# Nanobody variants against a Salibacter nucleotidyltransferase domain

The target is a nucleotidyltransferase domain-containing protein from Salibacter.

Target sequence: MDHGLTQFTIDRIREILGRYPQVQKAILIGDRARGDYGDKTDIELALEGKDIDISLLFMIDNDLVDLLLPYEVDLIRFSRVKNPELKKHIEEEGETLFEK

Starting nanobody, numbered sequentially: EVKLVESGGGLVQPGGSLRLSCAASGSSVRLRLMGWYRQTPGKQRDLVADIFQRYDKDYGDSVKGRFTISRDNTKNTVYLQMNSLKPEDTAVYYCYGVDGSGEEYWGQGTQVTVSS

Computed backbone of the complex, before any changes:
Amino acid sequence: MDHGLTQFTIDRIREILGRYPQVQKAILIGDRARGDYGDKTDIELALEGKDIDISLLFMIDNDLVDLLLPYEVDLIRFSRVKNPELKKHIEEEGETLFEK
Amino acid sequence: EVKLVESGGGLVQPGGSLRLSCAASGSSVRLRLMGWYRQTPGKQRDLVADIFQRYDKDYGDSVKGRFTISRDNTKNTVYLQMNSLKPEDTAVYYCYGVDGSGEEYWGQGTQVTVSS
Repeated sequence: MDHGLTQFTIDRIREILGRYPQVQKAILIGDRARGDYGDKTDIELALEGKDIDISLLFMIDNDLVDLLLPYEVDLIRFSRVKNPELKKHIEEEGETLFEK
Repeated sequence: EVKLVESGGGLVQPGGSLRLSCAASGSSVRLRLMGWYRQTPGKQRDLVADIFQRYDKDYGDSVKGRFTISRDNTKNTVYLQMNSLKPEDTAVYYCYGVDGSGEEYWGQGTQVTVSS
């Protein structure tokens, strides 16, 4: 599906995620992954990796905030997803934006 | 200054439900992490639940499956839905938040009492 993000924005997000060896994969989910977006629709990313703790989420979020995007980037650790419907959504409709 | 205001506490019978709310107000400080701790007299505060941004949630072992944390679209208000309440859930519940610099903020607490 088309998620409405420019290649420039995708490249900046990939560069930030690449700074963190703990992050192995990032999957675009939610409204942008479903094609249900506007210019200001938030980015929602499911993160996969090893030893992604809350301190790392703060560091990643601070870097993403510095991009000064007109929307927010919400992070969720995929390993902590318990809801079967959300898990199915990620697996079936998610789009991988970053993978080591 | 950031101010956290809890509401929704009270007295409820075992098996009952309560919904706690916590609103963050004040300057432009954005709380990345928000959540709830609880404390019984003579004990340290224990994590009940927290949420990073809107979706990344964690729960204390004793409340998993019974409590649900959520956050509104503005990220300024966090909720705790407490179901299947037990007498051991009796405590003062404190709203808690952490901003992007790691500074911690605490509410004044709200009493939850579960008693037959």

Every structure and outcome here is a computed prediction, and none rests on measured binding.

## R54G+Y55N

In the binder's CDR2, R54 forms salt bridges with target D42, E44 and D74, while Y55 rests against target E44, D74 and I76. What happens when both shrink?

Result: The variant is predicted to bind worse than the baseline, here the starting design. G54 makes no lasting contact and N55 only grazes target E44. Lost charge pairing, lost ring packing or both could be responsible.

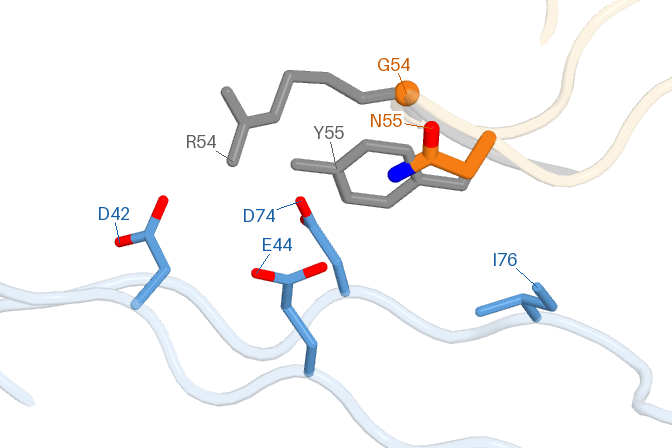
R54G+Y55N near target D42, E44, D74 and I76, with old side chains gray, new ones orange and target residues blue. Dashes in these pictures mark polar contacts in a single prediction; a bond that most other predictions lack is treated as absent in the text.

## R32K+R54K

Binder R32, in CDR1, lies against target F58 and D61, pairs with D61's charge and hydrogen-bonds to N62. Can lysine stand in for it and for the salt-bridging R54?

Result: Predicted affinity is about unchanged, so the baseline stays. K32 reproduces the arginine's contacts. K54 loses its bridges and binder Q53 stops packing against target D74, which suggests that R54's bridges add little.

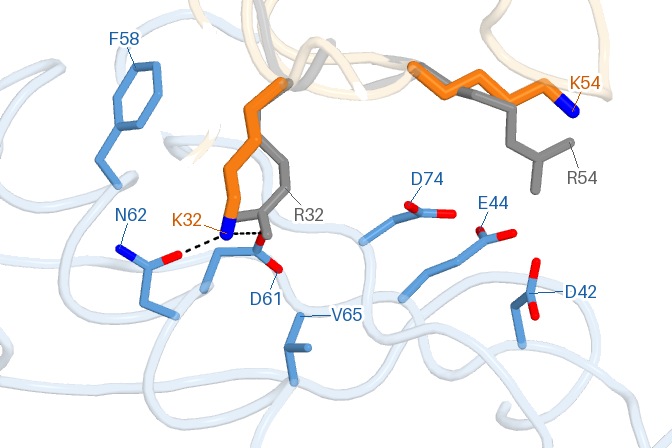
R32K+R54K with target D42, E44, F58, D61, N62 and D74.

## R30D+Q53G

Binder R30 (CDR1) bridges to target E72. Q53 (CDR2) hydrogen-bonds to target D61 and the backbone of V73 and L75, and leans on D74. How do a charge reversal and a glycine fare?

Result: The variant underperforms in silico. D30 has no stable partner, as expected for an acid facing an acid, and G53 merely brushes target D74. Either loss could contribute.

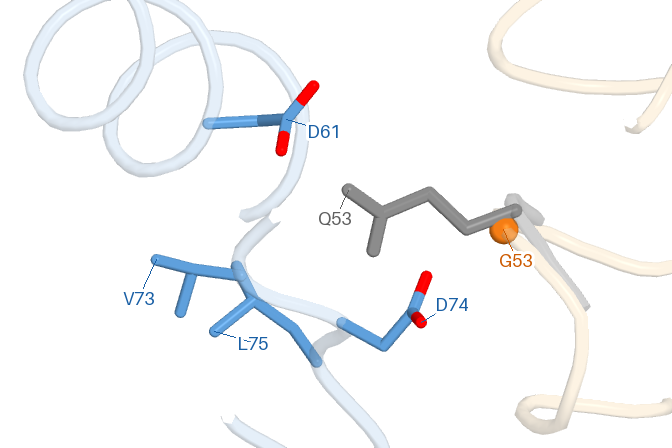
Q53G with target D61, V73, D74 and L75.

## D56R+D99V

Binder D56 (CDR2) sits against target I76, hydrogen-bonds to R77's backbone and forms salt bridges with R77 and R80. D99 (CDR3) only skims target F58. What follows from replacing both acids?

Result: Predicted affinity falls sharply, and the binder cannot be placed reliably. An arginine facing two target arginines is a plausible cause, though D99V may contribute.

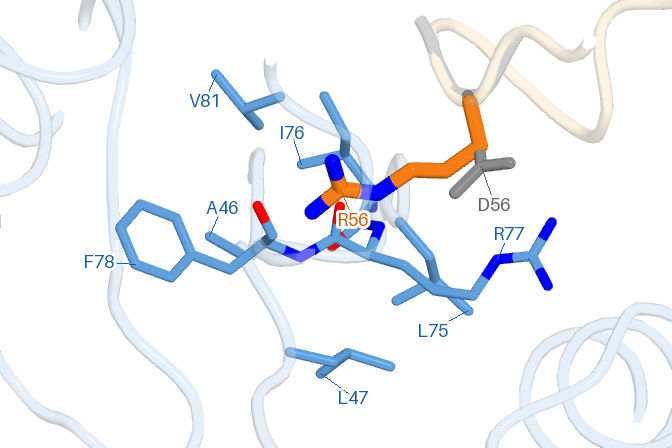
D56R laid onto the earlier design's pose, near target I76 and R77.

## F52W+D58Y

In CDR2, binder F52 fits against the target's helical I54, L57 and F58, and binder D58 packs and pairs with target R80. Do larger aromatics suit these sites?

Result: The variant ranks far lower. W52 adds contact with target D61 and a hydrogen bond to L75's backbone, while Y58 touches R80 without a salt bridge. Binder R32 and Q53 each lose a hydrogen bond, so the bulkier tryptophan may be disturbing its neighbors.

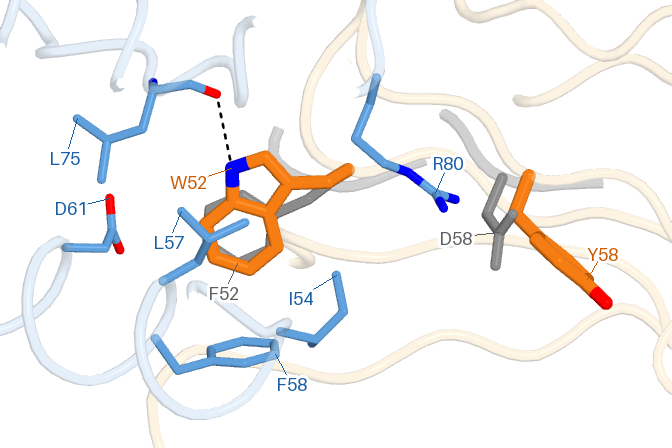
F52W+D58Y with target I54, L57, F58, D61, L75 and R80.

## F52I+D99G

Isoleucine replaces the binder ring that covers target I54, L57 and F58, and glycine replaces D99 at the edge of target F58. What is the effect?

Result: The variant is predicted to bind much worse, with no dependable docking arrangement. A branched side chain may fill the patch less well than a flat ring, and glycine could also loosen CDR3.

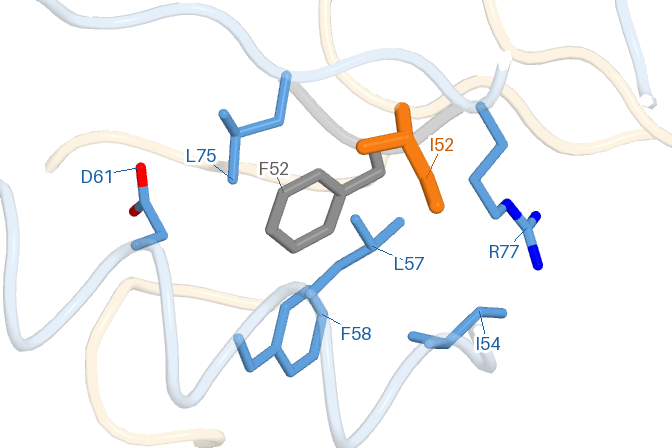
F52I with target I54, L57 and F58.

## Q53N+Y55R

Binder Q53, which bonds to target D61, V73 and L75, loses one carbon. Y55, lying over target E44, D74 and I76, becomes positive. How does the pair compare?

Result: It ranks far below the baseline. N53 retains only packing against target D74, apparently too short for the hydrogen bonds. R55 bridges to target E44 and touches I76, but leaves D74.

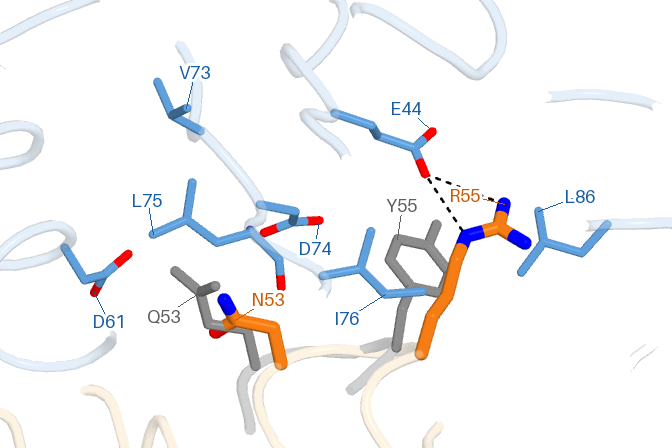
Q53N+Y55R with target E44, D61, V73, D74, L75 and I76.

## R30G+F52M

Glycine removes binder R30's bridge to target E72, and methionine takes F52's place on target I54, L57 and F58. Does the interface accept them?

Result: The variant underperforms badly in silico, and its placement is uncertain. Flexible methionine may be a poor substitute for a rigid ring, but the missing bridge could matter too.

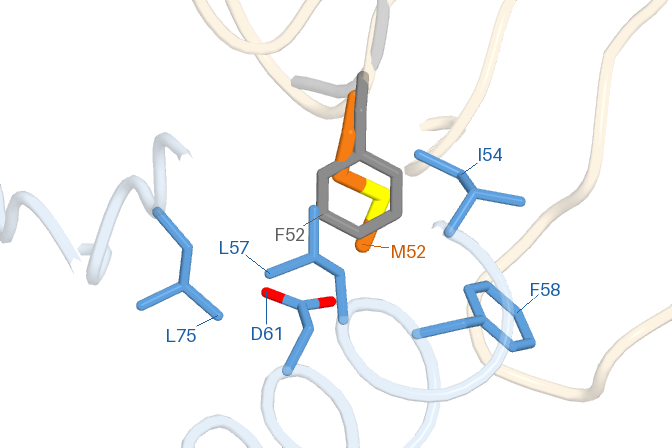
F52M with target I54, L57 and F58.

## R32K+Q53N

Binder R32 meets target F58, D61 and N62, and Q53 meets D61 and the V73–L75 strand. What do two chemically conservative changes do?

Result: Binding is predicted to be far weaker. K32 again preserves its contacts, whereas N53 only brushes glutamine's partners. Since R32K appeared in a neutral variant earlier, the shorter amide is the likelier cause.

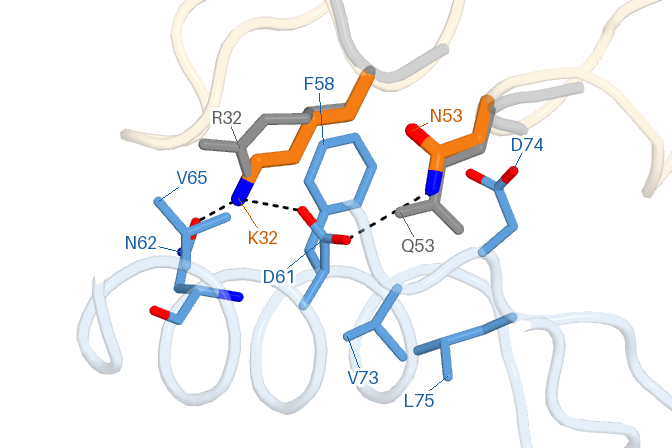
R32K+Q53N with target F58, D61, N62, V73, D74 and L75.

## R32K+Q53I

Lysine again replaces binder R32 beside target F58, D61 and N62, while isoleucine replaces Q53 between target D61 and the strand. How does a nonpolar residue fare there?

Result: Predicted affinity falls. K32 holds its contacts, but I53 only packs against target D61. Position 53 seems to need both glutamine's reach and its hydrogen-bonding tip.

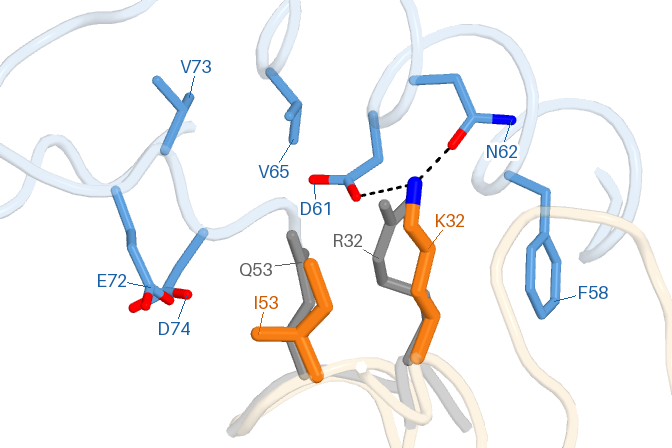
R32K+Q53I with target F58, D61, N62, V73 and D74.

## F52I+R54K

Binder F52 covers target I54, L57 and F58, and R54 bridges to target D42, E44 and D74. What happens with isoleucine and lysine in their places?

Result: The variant ranks much lower, and no trustworthy complex emerges. R54K was tolerated alongside R32K, so suspicion falls mainly on the missing ring.

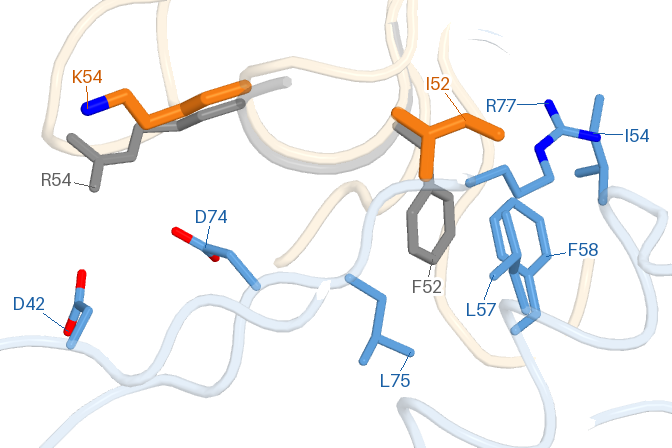
F52I+R54K with target D42, I54, L57, F58 and D74.

## G100R+E104K

In the binder's CDR3, G100 hydrogen-bonds through its backbone to target N62, and E104 has no steady partner. What do two positive side chains do?

Result: The variant is predicted to bind more tightly and becomes the baseline, with both changes carried forward. R100 keeps the backbone bond, adds hydrogen bonds to target N62, packs against N62 and V65, and bridges to D66. Binder R32 gains a bridge to target E72 but loses its D61 packing and N62 bond. R100's contacts probably explain the gain, although K104, still unpartnered, could help through overall charge.

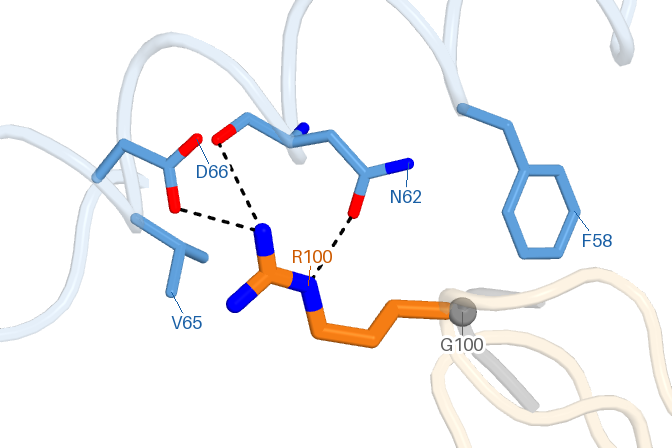
G100R with target F58, N62, V65 and D66.

## F52M+Y55R

In this baseline, binder F52 touches target D61 as well as I54, L57 and F58, and Y55 still covers E44, D74 and I76. What if both rings go?

Result: Predicted affinity drops steeply. M52 misses target L57, and R55 bridges to E44 but misses D74. Binder D56 picks up target L57 and loses its R80 bridge. Flexible chains apparently cover these surfaces less well than rings.

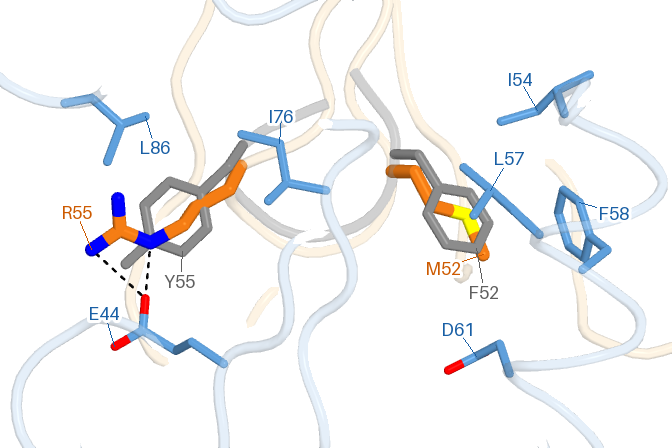
F52M+Y55R with target E44, I54, L57, F58, D61 and I76.

## G102L+E103N

Neither G102 nor E103, both in the binder's CDR3, holds a lasting target contact. Does changing them matter?

Result: The variant outperforms the baseline in silico and replaces it, so both changes stay. L102 packs against target F58, plausibly burying more of that hydrophobic ring. N103 remains unpartnered, though removing a negative charge may also help.

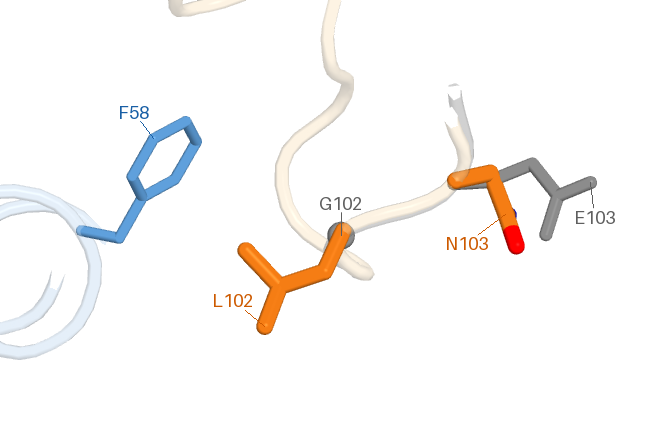
G102L+E103N beside target F58.

## D56Y+R100F

Binder D56 now packs against target I76 and R77, holding R77 by a salt bridge and a backbone hydrogen bond. R100 engages target N62, V65 and D66. Can aromatics serve instead?

Result: The variant is predicted to bind far worse, and its position on the target is unresolved. Neither ring can form a salt bridge, which may explain the drop.

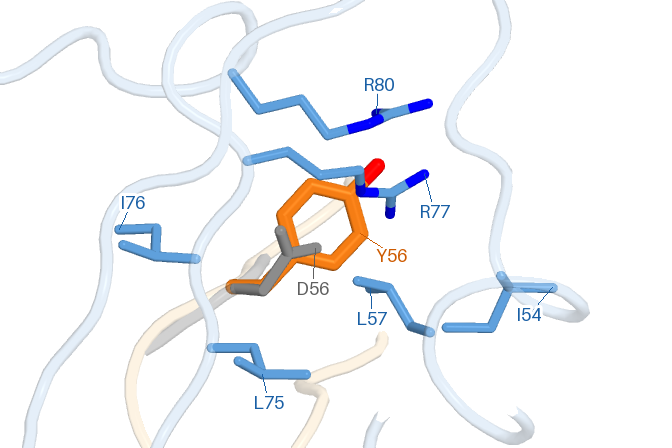
D56Y laid onto the earlier design's pose, near target I76, R77 and R80.

## D56N+L102K

Asparagine neutralizes binder D56 opposite target R77, and lysine replaces L102 against target F58. How does this variant rank?

Result: It ranks lower. N56 touches target L57 and hydrogen-bonds to the backbone of L75 and R77, but the salt bridge is gone. K102 still lies against target F58. Lost charge pairing, or a charge beside a hydrophobic ring, could account for the decline.

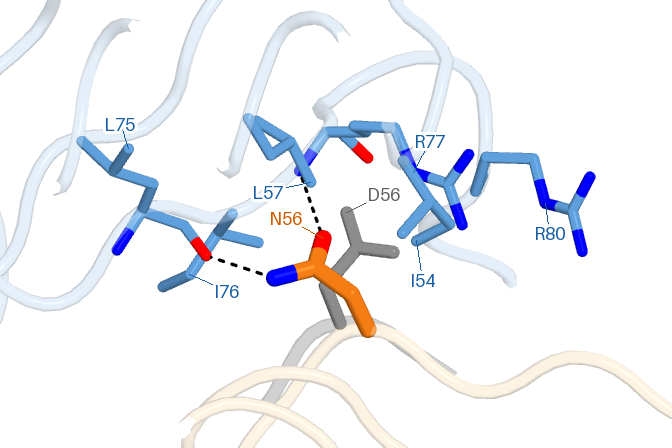
D56N with target L57, L75, I76 and R77.

## Y55R+R100T

Binder Y55 rests on target E44, D74 and I76, and R100 spans target N62, V65 and D66. What comes of arginine at 55 and threonine at 100?

Result: The variant is predicted to bind more weakly. R55 again bridges to target E44 and touches I76, and binder R32 regains packing on target D61. T100 only grazes target D61 and N62, presumably too short and uncharged to engage D66.

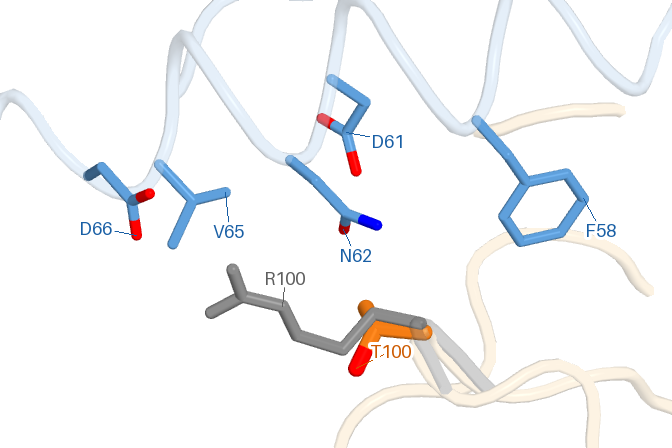
R100T with target D61, N62, V65 and D66.

## L33Q+Y55F

Binder L33 (CDR1) touches target F58, and Y55 covers target E44, D74 and I76. What happens when the first turns polar and the second loses its hydroxyl?

Result: The variant ranks about level, and neither change is kept. Q33 packs against target I54 and F58, and F55 retains all of tyrosine's partners. The ring at 55 appears to matter more than the hydroxyl.

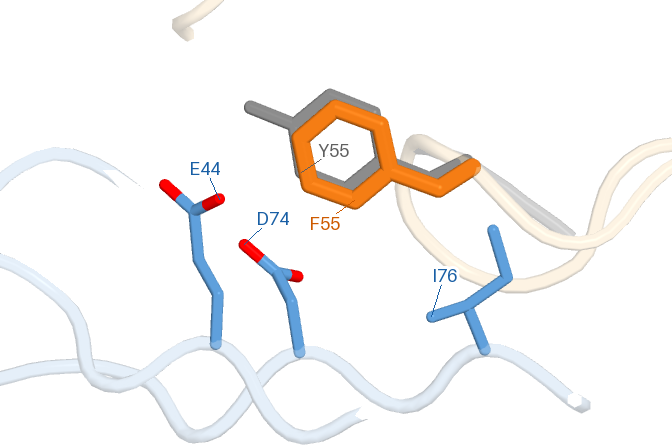
Y55F with target E44, D74 and I76.

## F52H+D56Y

Histidine replaces binder F52 on target I54, L57, F58 and D61, while tyrosine replaces D56 at target I76 and R77. How do these rings fare?

Result: Predicted affinity falls a long way, and the modelled complex is unreliable. Histidine may be too polar for the patch, and tyrosine lacks the charge to pair with target R77.

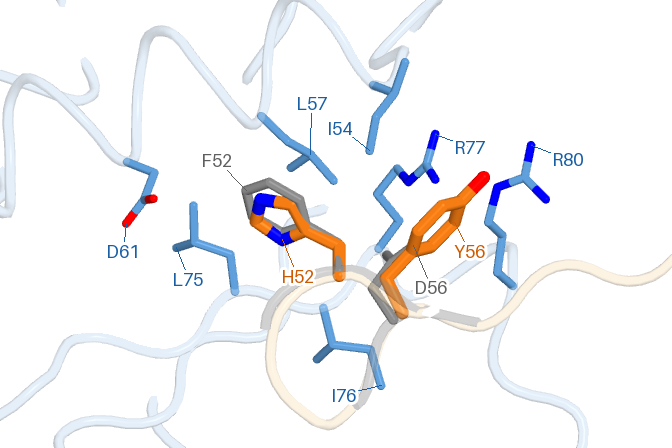
F52H+D56Y laid onto the earlier design's pose, near target I54, L57, D61, I76 and R77.

## The resulting design

The best design carries G100R+G102L+E103N+E104K, all in CDR3. It ranks far higher than the start, and its interface is predicted with confidence.

Final sequence: EVKLVESGGGLVQPGGSLRLSCAASGSSVRLRLMGWYRQTPGKQRDLVADIFQRYDKDYGDSVKGRFTISRDNTKNTVYLQMNSLKPEDTAVYYCYGVDRSLNKYWGQGTQVTVSS

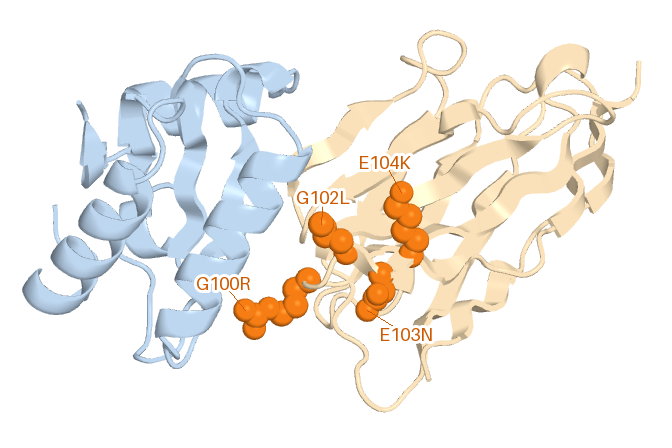
The final complex, with the target pale blue, the binder pale orange and changed side chains as orange spheres.

## What the target wants

Because changes came in pairs, preferences at single positions are inferences. On the target's hydrophobic I54, L57 and F58, the predictions favor phenylalanine at binder position 52, with binder L33, V98 and L102 also covering target F58.

Along the target's strands, they favor glutamine at 53 for backbone hydrogen bonds, tyrosine or phenylalanine at 55, and aspartates at 56 and 58 facing target R77 and R80.

The target's acids call for positive partners: binder R100 for D66, R32 for D61 and E72, R30 for E72, and framework K75 for E72 and D74. Binder positions 32 and 54 appear to tolerate lysine, and 33 glutamine.

The predictions argue against replacing binder F52 or Q53, losing the ring at 55, removing the negative charge at 56, or giving up the long, positive side chain at 100.